The target is a bacterial multi-ubiquitin domain-containing protein.

Target sequence: MNQVDSQSAAAQQVPPAAKPDKHVVTVTVDGQAKEVARGNHLVSEFKASVGVPADYELDQVVDGEFKPLADDATLHIKGGEVFVSHVRRGGSS

Starting antibody Fv, numbered sequentially along each chain: VH: QVQLKQSGPGLVQPSQSLSITCTVSGFSLNRYGSHWVRQSPGKGLEWLGVIWSTGIPFYNTPFTSRLSINKDNSKSQVFFKMNSLQSNDTAIYYCARDRKREAGVLEYWGQGTLVTVSA VL: DILLTQSPVILSVSPGERVSFSCRASQSVGKYLHWYQQRTNGSPRLLIKYASTLADGIPSRFSGSGSGTDFTLSINSVESEDIADYYCQQSYSLPLTFGAGTKLELK

Predicted complex (target, then binder):
Amino acid sequence: MNQVDSQSAAAQQVPPAAKPDKHVVTVTVDGQAKEVARGNHLVSEFKASVGVPADYELDQVVDGEFKPLADDATLHIKGGEVFVSHVRRGGSS
Amino acid sequence: QVQLKQSGPGLVQPSQSLSITCTVSGFSLNRYGSHWVRQSPGKGLEWLGVIWSTGIPFYNTPFTSRLSINKDNSKSQVFFKMNSLQSNDTAIYYCARDRKREAGVLEYWGQGTLVTVSA
Amino acid sequence: DILLTQSPVILSVSPGERVSFSCRASQSVGKYLHWYQQRTNGSPRLLIKYASTLADGIPSRFSGSGSGTDFTLSINSVESEDIADYYCQQSYSLPLTFGAGTKLELK
């Protein structure tokens, strides 16, 4: 039986022994703070890293608007971004 | 044709570090995630972490303090390093490539590296 | 973490028989469940992706079904080359997790 910690903060894992070659910044995903690397992410990989299920849509909240992000799109993280996730409308995947 | 070739086996003393290089061919590391999985009699197949296509690593929680995954896209190499090994870290260590845009479907695997940590 | 429970631990069958492997997830993983074969001294080999889609190069005697929490891998006529361990793995969320495996052996 493994001893895996199920805390949501565990999804943001820059190990202390590795020299960071990227800055770690904070974003908000579904109301929870997540530590992520600054810079470019593939949306599908970003979702996995922050605990968004593979079949959920990820939206970025910009000026009160929900902007859907395609899984194959590039997402540039600067810090402070706000995301929400939800089941995809229409159920396609 | 896709291949992942791992550096050879290791005998490691307790508390020492393990380093494995996975050299890939037939694809570009900047287009796929590279995962690490180990297999032991006590815990079976256990996912250790990934370095994403963009170079961002993500580690399974029990290993965050002692695991480092890096890569060099131009050399087609992924570097796995784990510190502070103990006897229960004895396992076969694999690198594996996911499917394009489908994180976590482990389509191609290296041949494995047997690592024995002396008791 | 999502726990995958495989049953039975060992399947003993005669050549030509149909065999089925069970995998149960501790929570829904949708169709994000994959099956691997591992022969003695070999690396895992992807057999089935997304519950039911055959991976490239996999013989049609293999099939998969299920969604959510209950999944089945089937071999409709076992051949001697199918002697191996079989593992399920979910990719619904990190960490990726594997079942403990089912060993297939011939009588």

All structures and binding outcomes here are computer predictions rather than measurements.

## Mutant 1

Is it true that VH S53D would leave binding to the target unaffected?

Result: No, predicted binding drops sharply. VH Ser53, in CDR-H2, hydrogen-bonds to target Glu45 through both backbone and side chain. The mutant cannot be placed reliably, but aspartate would probably repel the glutamate. The starting design remains the parent.

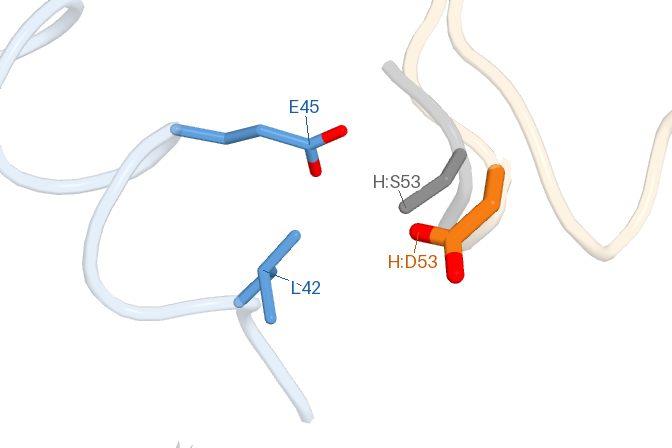
VH S53D overlaid on the parent's pose near target Leu42 and Glu45, with the old side chain gray, the new one orange and target residues blue. Each close-up shows one of several predicted models, with close polar atoms joined by dashes; the description keeps to bonds found in a majority of the models.

## Mutant 2

Is VH F58G/VL Y92D harmful or helpful?

Result: Harmful, by prediction. VH Phe58 rests against target Ala11 and Ser49, while VL Tyr92 lies along target Pro53 and Asp55. The new arrangement is uncertain. Glycine offers little packing and aspartate brings negative charge toward target Asp55, so either replacement could be responsible.

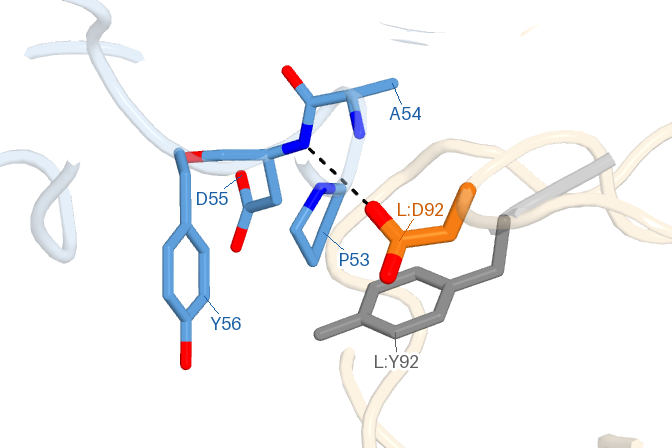
VL Y92D with target Pro53, Ala54, Asp55 and Tyr56.

## Mutant 3

Rank VH F58R/VL K31P against the parent: which binds more strongly?

Result: The parent, by a wide predicted margin. Arginine puts a charge where the VH Phe58 ring packs. VL Lys31 has no steady target contact, but proline could distort CDR-L1. With no dependable structure for the mutant, both explanations are conjecture.

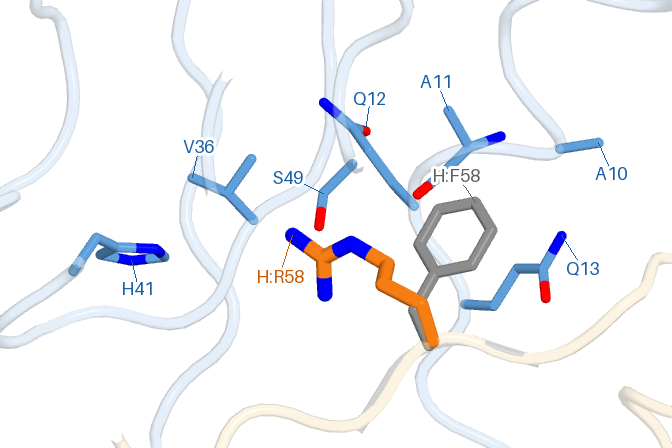
VH F58R overlaid on the parent's pose, with nearby target residues including Ala11, His41 and Ser49.

## Mutant 4

If VL S91F/L94Q were made, would binding suffer?

Result: No, predicted binding improves, and this mutant becomes the parent. In CDR-L3, VL Ser91 only grazes target Ala54, whereas phenylalanine packs against target Ala48. VL Gln94 keeps leucine's contact with Ala48 and adds a hydrogen bond to its backbone. Either replacement may help.

The binder also shifts. The VH Gly33 backbone now bonds to target Glu45, and VH Arg101 reaches target Leu42. VH Thr54 trades target Lys22 and Asn40 for Ala37, and VH Trp52 loses its bond to target Ser49.

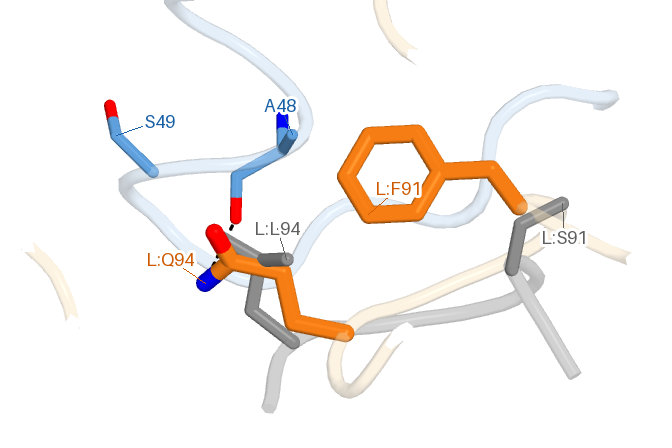
VL S91F/L94Q with target Ala48 and Ser49.

## Mutant 5

Would VH I56V leave binding unaffected?

Result: Yes, predicted binding is essentially unchanged. VH Ile56 packs against target Ala37, which valine, one carbon smaller, only brushes in a shifted pose. That contact seems to contribute little. The parent keeps isoleucine.

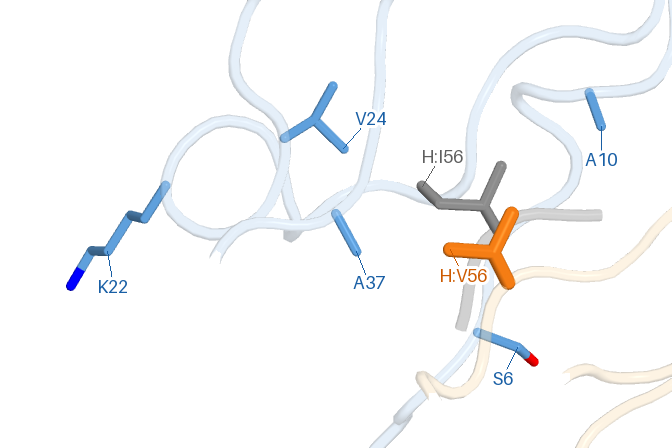
VH I56V with target Ser6, Ala10, Lys22, Val24 and Ala37.

## Mutant 6

Is VL Y92L harmful or helpful?

Result: Helpful, according to the prediction, and it is carried forward. Like tyrosine, VL Leu92 lies against target Pro53 and Asp55 and forms a backbone-to-backbone hydrogen bond with target Ala54. The ring appears dispensable. The pose moves, but these unchanged contacts do not explain the gain.

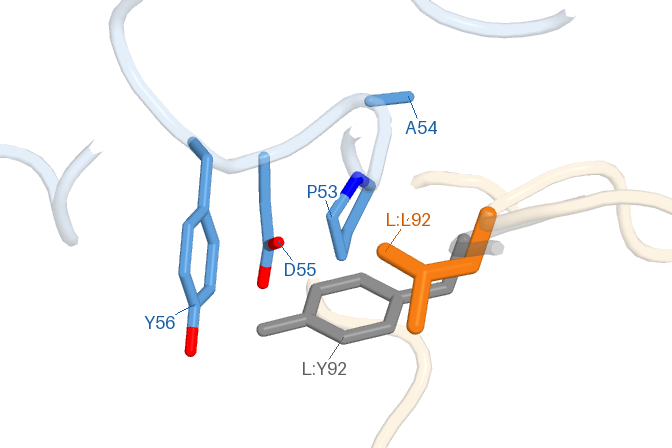
VL Y92L with target Pro53, Ala54, Asp55 and Tyr56.

## Mutant 7

Rank VH S53Y against the parent: which binds more strongly?

Result: The parent is predicted to bind far more strongly. No trustworthy pose emerges for the mutant. Tyrosine retains a hydroxyl, but carries it on a bulky ring, probably too far out to reproduce serine's bond to target Glu45.

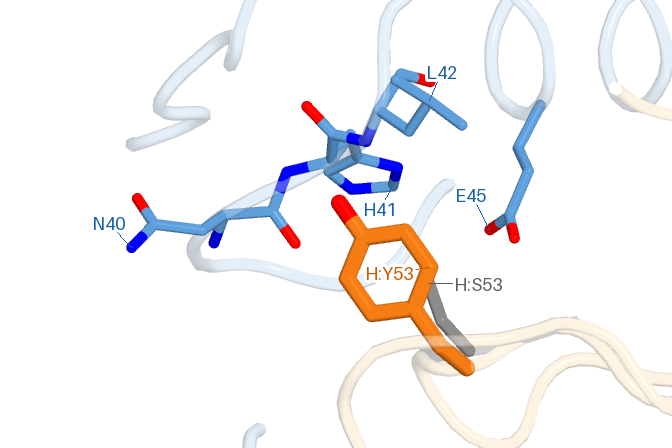
VH S53Y overlaid on the parent's pose, with target Asn40, His41, Leu42 and Glu45.

## Mutant 8

If VL Q94L were made, would binding suffer?

Result: Yes, modelled binding weakens, so VL Gln94 stays. Leucine still touches target Ala48, but its side chain cannot hydrogen-bond to that backbone. As the binder shifts, VH Trp52 and Phe58 gain contacts with target Ser49, while VH Gly33 and Ala103 lose bonds to target Glu45 and Ser44, and VH Thr54 leaves target Ala37. This reversal isolates glutamine's contribution and suggests that its amide helps position both chains.

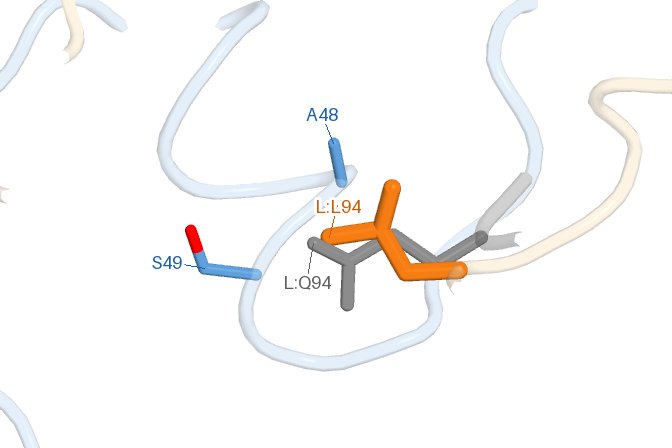
VL Q94L with target Ala48 and Ser49.

## Mutant 9

Is it true that VH Y59N would leave binding unaffected?

Result: No, predicted binding rises, and this mutant becomes the parent. Neither tyrosine nor asparagine touches the target consistently here, so direct contacts offer no explanation. The pose shifts, perhaps through an indirect effect on CDR-H2.

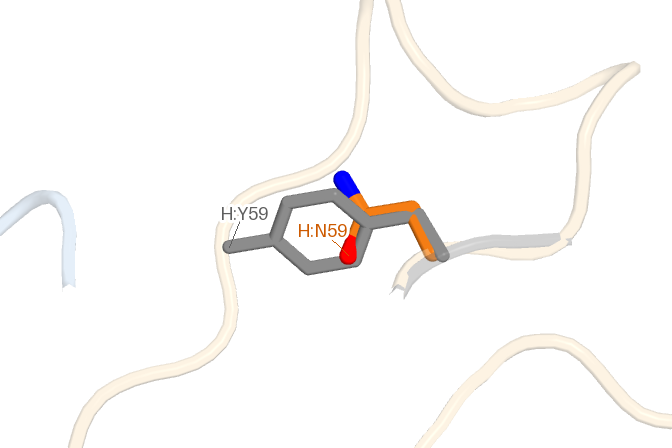
VH Y59N, with the earlier binder overlaid on the new pose and no target residue near enough to draw.

## Mutant 10

Does VH S53P harm or help?

Result: It harms predicted binding severely. Proline lacks both the backbone NH and the hydroxyl that serine offers target Glu45. Losing both donors is a likely cause, although the mutant's placement is unresolved.

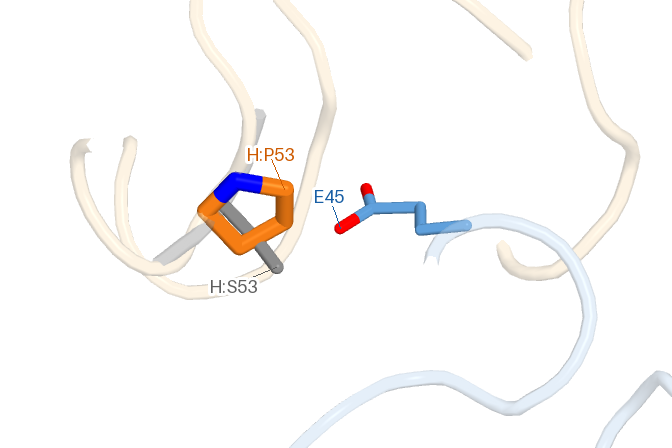
VH S53P overlaid on the parent's pose beside target Glu45.

## Mutant 11

Which binds more strongly, VH G55T or the parent?

Result: The parent, by a large computed margin. VH Gly55 scarcely reaches target Lys22, so lost contact explains little, and the mutant has no reliable pose. CDR-H2 may need a backbone turn that glycine adopts easily and branched threonine resists.

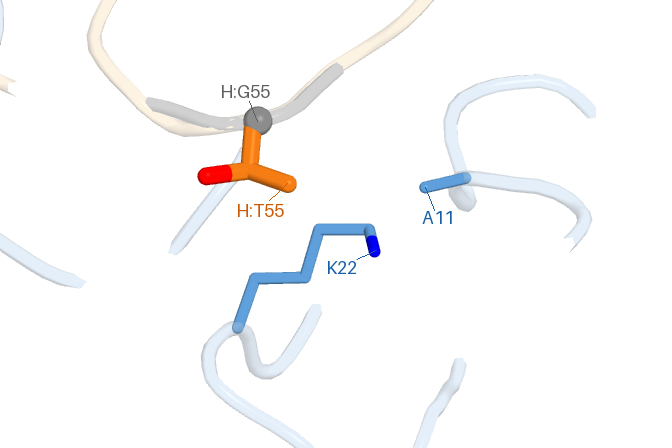
VH G55T overlaid on the parent's pose, with target Ala11 and Lys22.

## Mutant 12

If VL Y32F/F91W were made, would binding suffer?

Result: Yes, predicted binding suffers greatly. VL Phe32 still meets target Ala54 and Asp55 but, lacking tyrosine's hydroxyl, loses the hydrogen bond to the Ala54 backbone. VL Trp91 keeps contact with target Ala48, while VL Gln94 stops packing there as the pose moves. The missing bond, the larger ring or both could be the cause.

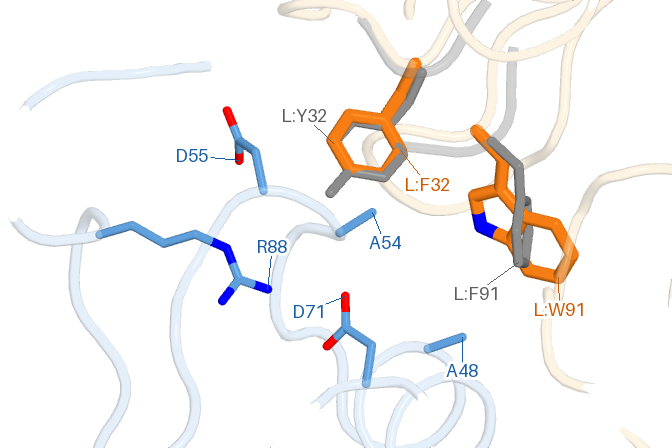
VL Y32F/F91W with target Ala48, Ala54, Asp55, Asp71 and Arg88.

## Mutant 13

Would binding be unaffected by VH G55W/I56L?

Result: No, it is predicted to drop. Where glycine hardly touches, VH Trp55 spreads over target Lys22, His23, Val24 and Ala37. VH Leu56 keeps target Ala37 but exchanges Lys22 for Val36, and the binder shifts. Loop strain may outweigh the added contact, though the two replacements cannot be judged separately.

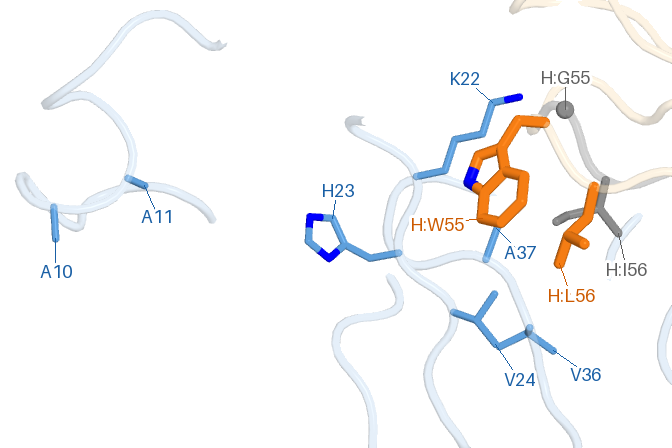
VH G55W/I56L with target residues including Lys22, His23, Val24, Val36 and Ala37.

## Mutant 14

Is VH A103P harmful or helpful?

Result: Neither, by prediction, and the parent stays. Proline preserves alanine's packing against target Ser44 and Glu45 but loses the backbone bond to Ser44. In the shifted pose, VH Trp52 gains contact with target Ser49, VH Gly33 and Arg101 lose bonds to target Glu45 and Thr74, and VL Gln94 loses packing on target Ala48. These losses leave the even outcome unexplained, though a stiffer CDR-H3 might compensate.

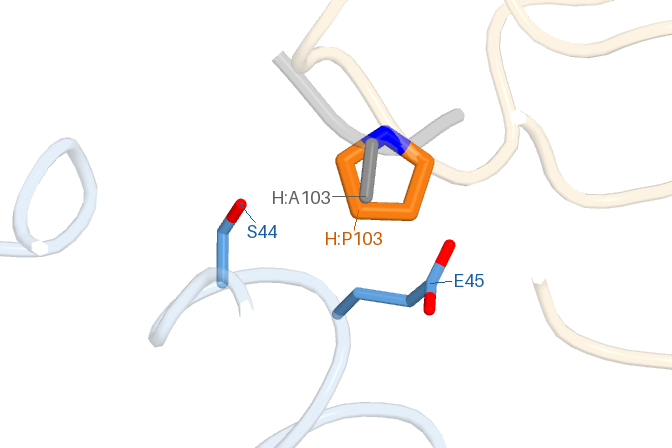
VH A103P with target Ser44 and Glu45.

## Mutant 15

Rank VH S53A/R101Y against the parent: which binds more strongly?

Result: The parent is expected to be much stronger. Alanine removes the hydroxyl that bonds to target Glu45. VH Arg101 lies against target Leu42 and Asp72, bonding to target Thr74 and the backbones of Asp72 and Ala73; tyrosine lacks its charge and multiple donors. The mutant's pose is uncertain, and either loss might suffice.

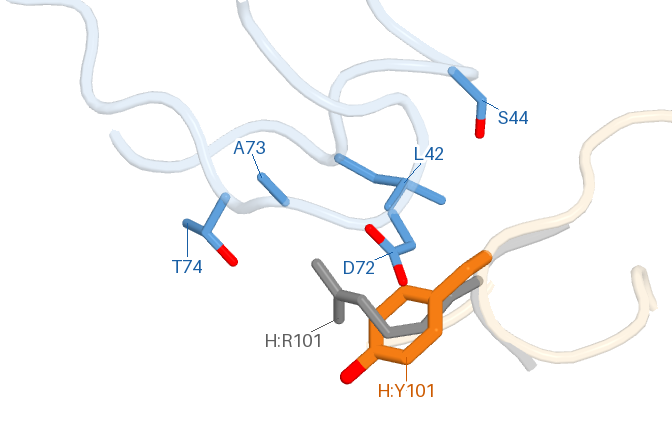
VH R101Y overlaid on the parent's pose, with target Leu42, Ser44, Asp72, Ala73 and Thr74.

## Mutant 16

If VH G33S were made, would binding suffer?

Result: Yes, predicted binding falls steeply. Serine bonds to target Glu45 through its side chain, in place of glycine's backbone bond. The binder moves, VH Arg101 and Ala103 lose bonds to target Thr74 and Ser44, and VL Gln94 loses packing on target Ala48. Similar losses are tolerated with VH A103P, so crowding near target Glu45 may be the larger problem.

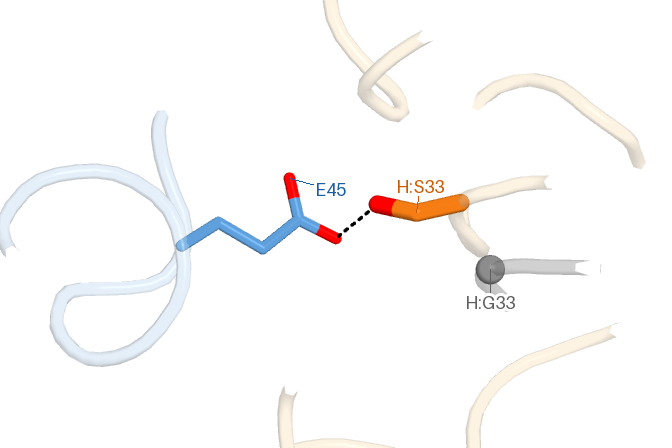
VH G33S with target Glu45.

## What this target wants

The best design is mutant 9, which carries VH Y59N and VL S91F/Y92L/L94Q and is predicted to bind far better than the starting design.

Final sequence: VH: QVQLKQSGPGLVQPSQSLSITCTVSGFSLNRYGSHWVRQSPGKGLEWLGVIWSTGIPFNNTPFTSRLSINKDNSKSQVFFKMNSLQSNDTAIYYCARDRKREAGVLEYWGQGTLVTVSA VL: DILLTQSPVILSVSPGERVSFSCRASQSVGKYLHWYQQRTNGSPRLLIKYASTLADGIPSRFSGSGSGTDFTLSINSVESEDIADYYCQQFLSQPLTFGAGTKLELK

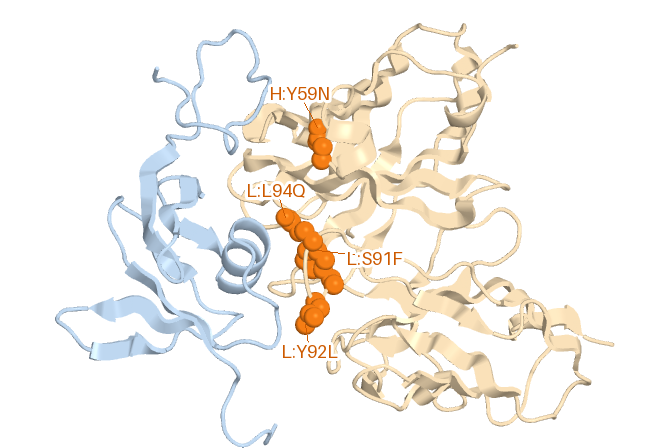
The final complex, with the target pale blue, the binder pale orange and side chains that differ from the start as orange spheres.

Above all, the predictions favor small hydrogen-bond donors around target Glu45: serine at VH 53 and the bare backbone of VH Gly33, with VH Trp52 packing alongside. They also favor keeping VH Arg101 against target residues 72 to 74, although its role is not tested alone.

In VL, they favor glutamine at 94 to bond to the target Ala48 backbone, and leucine at 92 against target Pro53 and Asp55. VL Phe91 and the hydroxyl of VL Tyr32 belong to this arrangement, with support only from paired replacements. VH Asn59 helps without steady contact, while valine at VH 56 and proline at VH 103 are tolerated.

The predictions argue against negative charge, bulk or proline at VH 53, and against enlarging VH Gly33 or Gly55. Paired replacements also counsel caution about removing the VH Phe58 ring or placing an acid near target Asp55. Well-placed hydrogen bonds and room for the loops appear to matter more than added contact surface.